Researcher: The site on this target, a nucleotidyltransferase substrate binding protein of the TIGR01987 family, sets helices rich in charged side chains beside a largely nonpolar loop. How does an 89-residue minibinder suit both kinds of surface?

The target sequence is MNDTSPELRRLAQLLDLVQKEDAHLLAVRGRLIPKGTIIDMPWLEATIADDIGADRLEAFSSRFSRMQDTVTDKLIPQLLVAAGEIPMAAIDNLNRAERLNFISSSDTWLEMRRLRNRLVHEYIDDLSEMLPALKKAYAFTDELHNTFKSIADYARSRLGIRV

The starting binder is MSLIDAIDELLFSEDSSEDELHDLIDLYFALEYLEYLEKYVEETGTDDENYKEDIEEKKSDIKYYAKRLSKSFSDNPELSSKLRKYYNQ

Backbone model:
Amino acid sequence: MNDTSPELRRLAQLLDLVQKEDAHLLAVRGRLIPKGTIIDMPWLEATIADDIGADRLEAFSSRFSRMQDTVTDKLIPQLLVAAGEIPMAAIDNLNRAERLNFISSSDTWLEMRRLRNRLVHEYIDDLSEMLPALKKAYAFTDELHNTFKSIADYARSRLGIRV
Amino acid sequence: MSLIDAIDELLFSEDSSEDELHDLIDLYFALEYLEYLEKYVEETGTDDENYKEDIEEKKSDIKYYAKRLSKSFSDNPELSSKLRKYYNQ
Repeated sequence: MNDTSPELRRLAQLLDLVQKEDAHLLAVRGRLIPKGTIIDMPWLEATIADDIGADRLEAFSSRFSRMQDTVTDKLIPQLLVAAGEIPMAAIDNLNRAERLNFISSSDTWLEMRRLRNRLVHEYIDDLSEMLPALKKAYAFTDELHNTFKSIADYARSRLGIRV
Repeated sequence: MSLIDAIDELLFSEDSSEDELHDLIDLYFALEYLEYLEKYVEETGTDDENYKEDIEEKKSDIKYYAKRLSKSFSDNPELSSKLRKYYNQ
């Protein structure tokens, strides 16, 4: 009889959380920025002027920041713990995740870590600053999704965790 | 029983709301990660700025989630008392 270790149970619990965060983030991104949308200043101005668009923008920003935090500061460190390693500073953990091919660039992931606070707290006073940040978050949402799926696949196939 | 152990029991309970579970997960992993970071600094004596920044961020996260959870679990005096240790002025 095989009992799941505490570390593997906690990793599985995180994976269940991130699965929900991933689904919610992708859904709001799809509603805010439908496929084929040109993310430019006229679009951003129109979006903010509409109550529904403004609410979707806030929800996207919040869900992006939430999933970015959960993956970077919880899932990746716990994956390392479940693999028998000891988590270190965020940059070191991200460098290890890059060497293991779970992420493509630790530098990009650190940049996105800095971006999350600007999207949520500083709801930019200047739309010219907000537009490039939103473009980056839009694109990085795919990176979050792909990394989550990669870690979930690894956990299922190598660690025996149900996802 | 330690705060981490108490949170771990609640995480395997089905009695918490979805919002409470999110805050419990956030607090649990912030506490655990802070322990790893502080242990590394203590054992190595490092003054690496990355460790200092990450430690301060986790302490801030712990304070934030402990305060939220103390309100959510105000009817549990033992847990609220443990949580208050982490967010009081």

Modeller: The structures and outcomes discussed here are computed predictions, plausible but unverified by measurement. Each mutant is compared with the parent, meaning the best design so far.

Researcher: Leu37, in the binder's second helix, rests against Met88 of the target loop. Does L37I improve complementarity?

Modeller: No, predicted binding is far worse, and the starting design remains the parent. The mutant has no reliable placement on the target. Isoleucine branches closer to the backbone, which may fit poorly here despite its similar size.

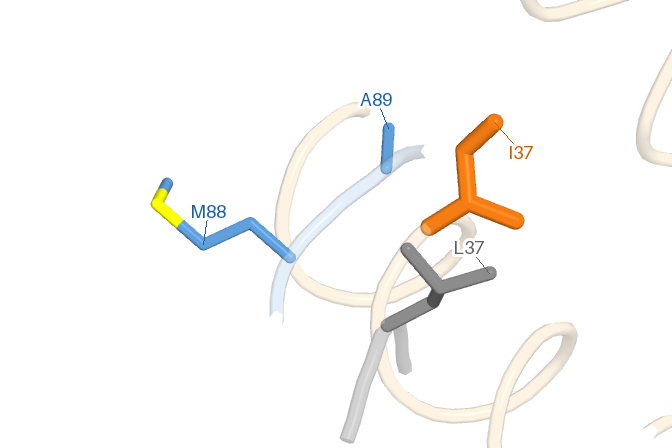
L37I is shown near target Met88 and Ala89, with the old side chain gray, the new one orange and target residues blue. Dashes in these pictures mark polar contacts in a single prediction; the discussion ignores those that don't recur across predictions.

Researcher: Phe12, in the binder's first helix, lies against target Arg9. What does F12D do to engagement?

Modeller: Engagement is predicted to strengthen, so this becomes the parent. Asp12 forms salt bridges with target Arg9 and Arg10, and a carboxylate probably suits that positive pair better than a ring does. Binder Leu11 and Ile25 gain contact with target Arg10 and Gln13 respectively, while binder Tyr28 loses its hydrogen bond to Arg10.

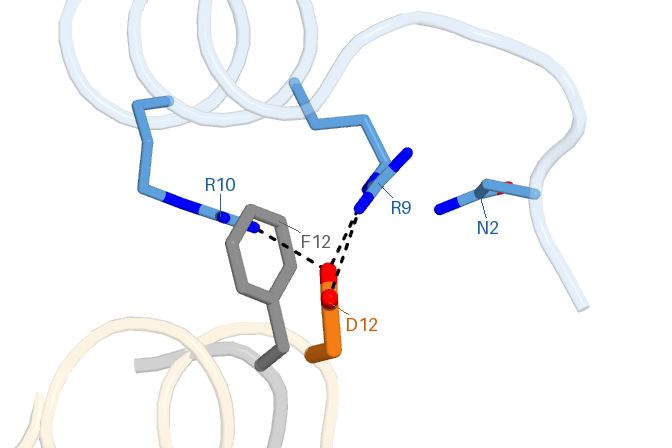
F12D is shown with target Asn2, Arg9 and Arg10.

Researcher: His22, in the binder's second helix, touches target Leu17. Does H22R compromise binding?

Modeller: No, it roughly matches the parent in the prediction, and is not kept. Arg22 still touches Leu17 and reaches target Arg66, but like charges may offset that added contact. Binder Leu37 also loses its packing against target Met88.

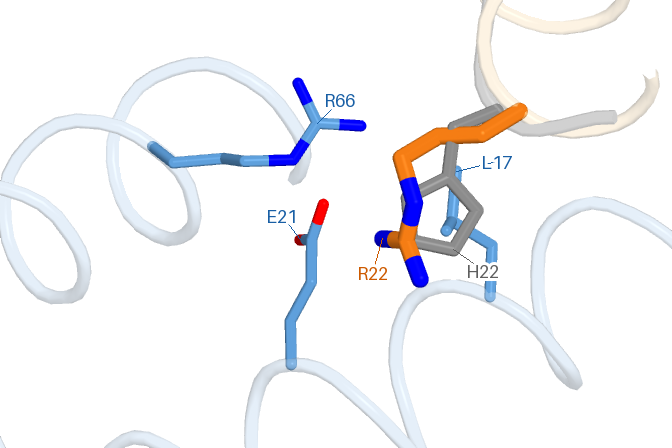
H22R is shown with target Leu17, Glu21 and Arg66.

Researcher: Binder Asp8 pairs with target Arg10, binder Tyr28 leans on the same arginine, and Ser60 in the third helix has no lasting partner. Do D8S, Y28K and S60R improve the fit?

Modeller: No, modelled binding worsens greatly, with no dependable bound arrangement, so the parent stays. Removing an acid and adding a lysine beside Arg10 could turn attraction into repulsion, though no substitution is isolated.

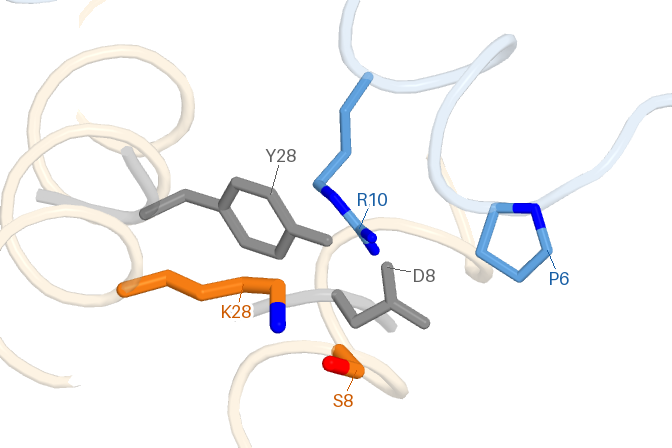
Y28K and D8S are shown with target Pro6 and Arg10.

Researcher: What should H22R, Y28F and F29P do together? In the parent, His22 touches target Leu17, Tyr28 touches target Arg10, and Phe29 sits among target Arg10, Leu14, Lys74 and Gln78.

Modeller: Much weaker engagement is expected, and the mutant is dropped. No convincing complex emerges. Proline is the likeliest cause, since it removes a well-surrounded ring and lacks the backbone hydrogen bond donor that a helix needs, but the other changes may contribute.

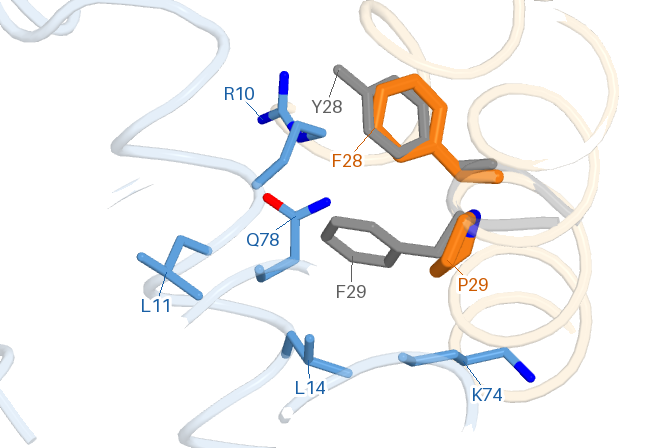
F29P and Y28F are laid onto the parent's pose near target Arg10, Leu14, Lys74 and Gln78.

Researcher: Leu21, in the binder's second helix, only grazes target Gln13. Does L21H compromise binding?

Modeller: Yes, severely in the prediction, so leucine stays. His21 grazes Gln13 too, and the contacts do not explain the loss. Leucine may help hold the binder's own helices together.

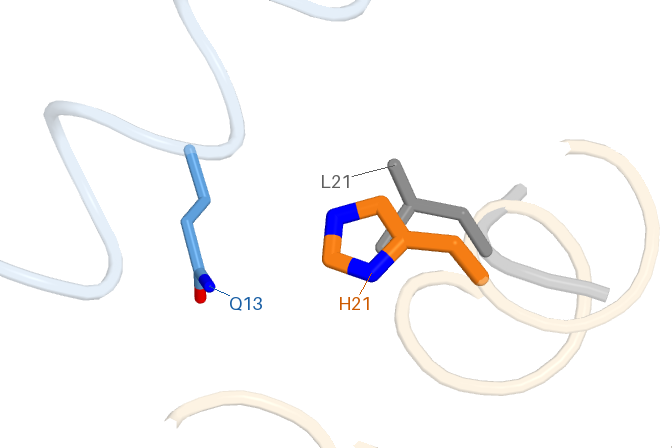
L21H is shown with target Gln13.

Researcher: Glu32, further along that helix, hydrogen bonds to target Gln78. Does E32R improve complementarity?

Modeller: Yes, computed binding improves, and this is the new parent. Arg32 makes a salt bridge with target Glu7, so the charge reversal probably exploits an acid that glutamate would repel. Binder Asp8 gains a backbone hydrogen bond with target Arg10, although binder Ile25 leaves target Gln13 and binder Lys58 approaches the similarly charged target Arg113.

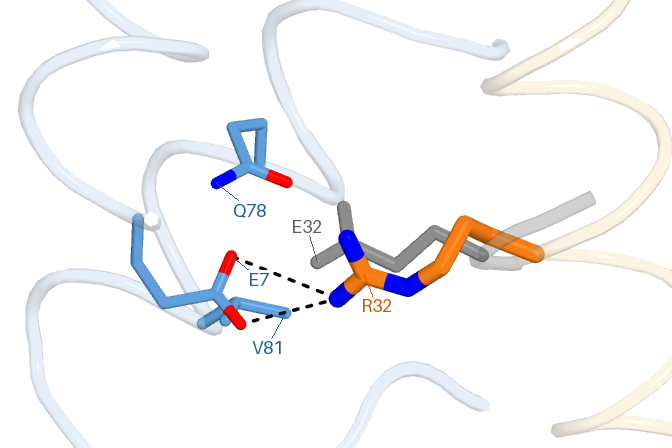
E32R is shown with target Glu7, Gln78 and Val81.

Researcher: What follows from H22R, S70A and L79F? Binder His22 still meets target Leu17, while Ser70 and Leu79, in the binder's third and fourth helices, make no stable target contact.

Modeller: Predicted engagement hardly changes, and the parent is retained. Arg22 trades Leu17 for a salt bridge with target Glu21 but lies against the positive target Arg66, so gains and costs may cancel. Ala70 and Phe79 find no partner, and binder Asp8 loses its backbone hydrogen bond.

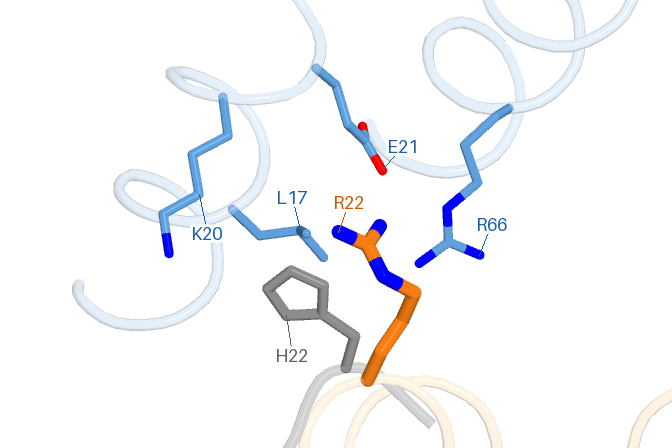
H22R is shown with target Leu17, Lys20, Glu21 and Arg66.

Researcher: Binder Asp12 bridges target Arg9 and Arg10. In the third helix, Asn50 touches target Ile91, and Asp54 bonds to the backbone of target Ala90 and pairs with target Arg113. Do D12S, N50Y and D54F compromise binding?

Modeller: Yes, predicted binding falls sharply, and none is carried forward. The mutant cannot be placed with confidence. Losing acids that face arginines is a plausible cause, as is crowding by the new rings, and these effects cannot be separated.

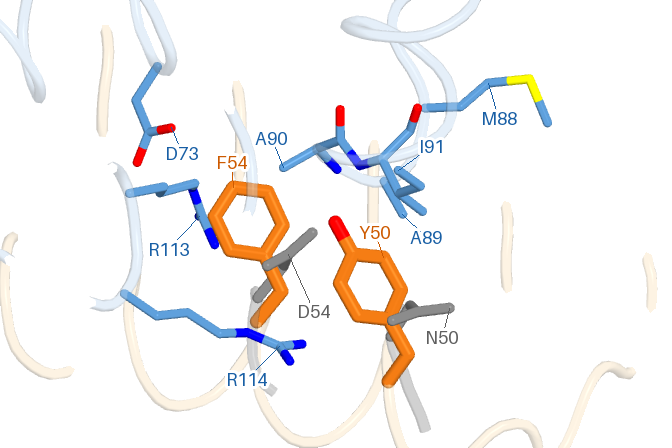
N50Y and D54F are laid onto the parent's pose near target Ala90, Ile91 and Arg113.

Researcher: Tyr36, in the binder's second helix, covers target Val81, Ile86 and Pro87. Does Y36F improve the fit?

Modeller: No, modelled binding is far worse, with no trustworthy pose, so tyrosine stays. Only the hydroxyl is removed, and it has no evident hydrogen bond to the target, so the contacts leave this result unexplained.

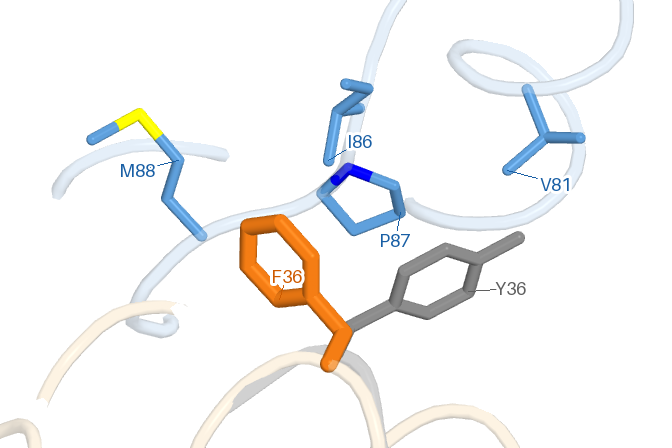
Y36F is laid onto the parent's pose beside target Val81, Ile86, Pro87 and Met88.

Researcher: Binder Leu11 touches target Arg10 and has a backbone hydrogen bond with target Gln13. Binder Glu18 pairs with target Lys20, and Tyr36 covers that nonpolar patch. What do you predict for L11Q, E18Q and Y36Q?

Modeller: I expect far weaker engagement, leaving the parent in place. The bound position becomes uncertain. The glutamines probably sacrifice both nonpolar packing and a charge pair. Position 36 is already sensitive by itself, but need not account for the whole loss.

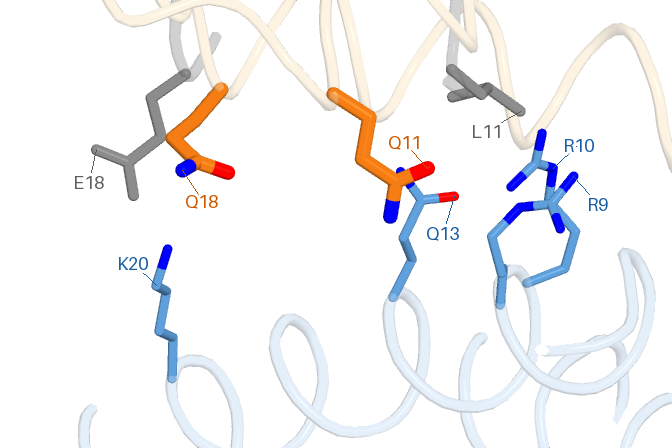
L11Q and E18Q are laid onto the parent's pose near target Arg9, Arg10, Gln13 and Lys20.

Researcher: Binder Arg32 pairs with target Glu7. Does R32H compromise binding?

Modeller: Yes, predicted binding is weaker, and arginine is kept. His32 holds no steady contact with the target. Being shorter and mostly neutral, it probably gives up the salt bridge without supplying anything in exchange.

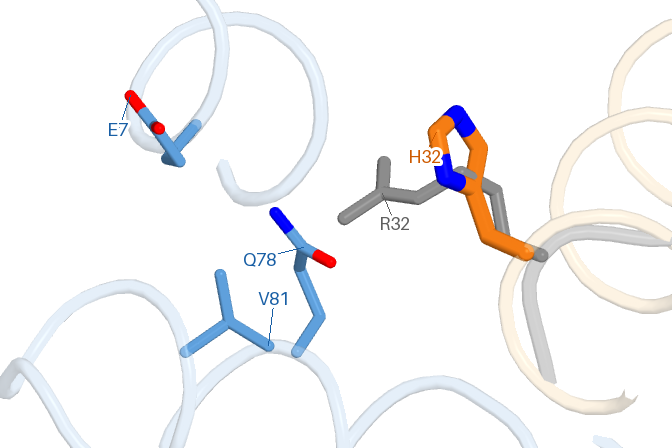
R32H is shown with target Glu7, Gln78 and Val81.

Researcher: Do F29I, R32M and Y33M improve complementarity? Binder Phe29 contacts target Arg10, Leu14, Lys74 and Gln78, and Arg32 has its bridge to Glu7. Neighbouring Tyr33 hydrogen bonds to target Asn93 and the backbone of target Met88 and Ala90.

Modeller: No, computed binding is about the same, so the parent stands. Ile29 keeps only Leu14 and Lys74, Met32 meets target Val81, and Met33 settles against target Pro77 and Pro87. Elsewhere, packing grows at target Gln13 and Ala89 while polar links disappear, including binder Lys58's bridge to target Asp73. The new packing may compensate for the lost bonds.

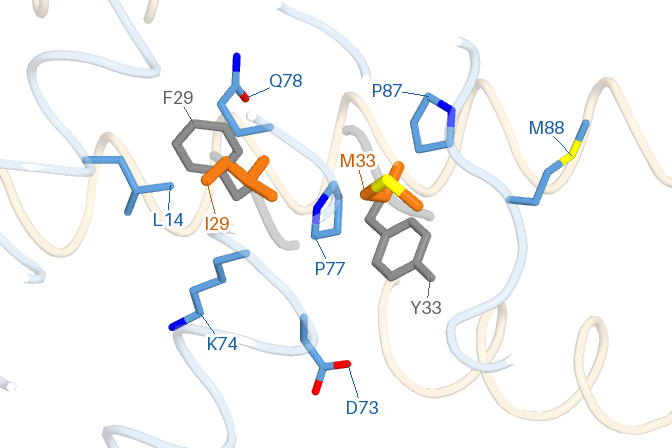
Y33M and F29I are shown with target Leu14, Lys74, Pro77 and Pro87.

Researcher: In the current parent, Leu37 just brushes target Met88 and Ala89. What does L37Y do to engagement?

Modeller: Engagement is predicted to be much weaker, so leucine remains. Tyr37 finds no stable partner. Binder Phe29 loses target Arg10, Arg32 loses its salt bridge, and Tyr33 loses its bond to target Met88. Since isoleucine also fares badly, leucine's particular shape may help seat this helix.

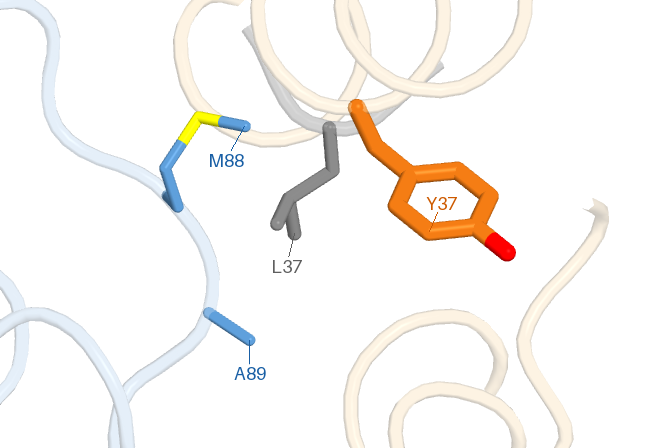
L37Y is shown with target Met88 and Ala89.

Researcher: In the binder's second helix, Glu20 has no regular target partner, Phe29 sits among target Arg10, Leu14, Lys74 and Gln78, and Tyr33 bonds to target Met88, Ala90 and Asn93. Do E20Q, F29Y and Y33M compromise binding?

Modeller: No, they are a predicted improvement, and all are carried forward. Tyr29 leaves Arg10, keeps the other contacts and adds a hydrogen bond to Gln78. Met33 lies against target Pro77 and Pro87, while Gln20 has no partner. Binder Leu11 and Ile25 gain packing, though Tyr36 loses target Val81 and binder Tyr51 loses its bond to target Ala89. A ring that also hydrogen bonds may work well alongside methionine's nonpolar contact, but no single substitution can take the credit.

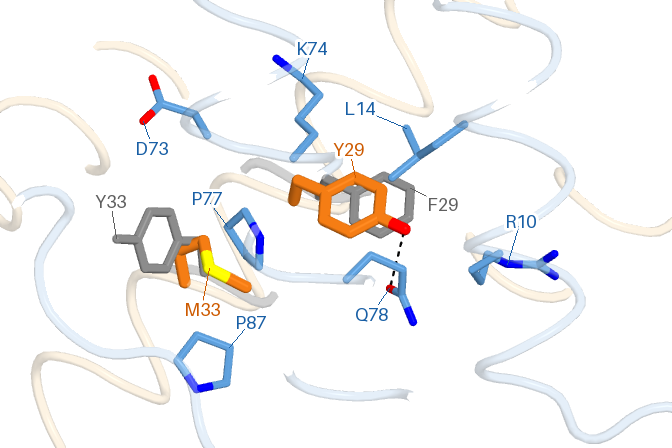
F29Y and Y33M are shown with target Leu14, Lys74, Pro77, Gln78 and Pro87.

Researcher: Which design is best overall?

Modeller: That mutant, which carries F12D, E20Q, F29Y, E32R and Y33M. It is predicted to bind far better than the starting design, with a confidently modelled interface.

Its sequence is MSLIDAIDELLDSEDSSEDQLHDLIDLYYALRMLEYLEKYVEETGTDDENYKEDIEEKKSDIKYYAKRLSKSFSDNPELSSKLRKYYNQ

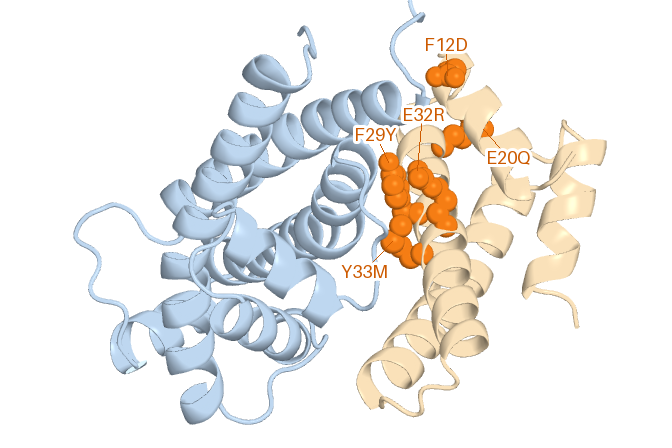
The whole final complex is shown with the target pale blue, the binder pale orange and side chains that differ from the start as orange spheres.

Researcher: What does this target want from a binder?

Modeller: The predictions favor charges matched locally: acids at binder positions 8 and 12 for target Arg10 and Arg9, and arginine at 32 for target Glu7. Binder Asp26 and Glu57 also pair with target Lys74 and with Arg113 and Arg116 respectively, though neither is varied.

For packing, they favor an aromatic ring at 29 against target Leu14, Lys74 and Gln78, with the best design combining tyrosine there and methionine at 33 against the target prolines. Along the target loop, they favor keeping binder Tyr36 and Leu37, supported by contacts from Tyr40, Asn50, Tyr51 and Asp54. Binder Leu21 is also worth keeping despite its slight contact.

They argue against even the conservative changes Y36F and L37I, and against histidine at 21 or 32, while arginine at 22 brings no evident gain. Less certainly, because the evidence comes from combined substitutions, they disfavor proline within the second helix, lysine beside target Arg10, and removing acids that face the target's positive side chains.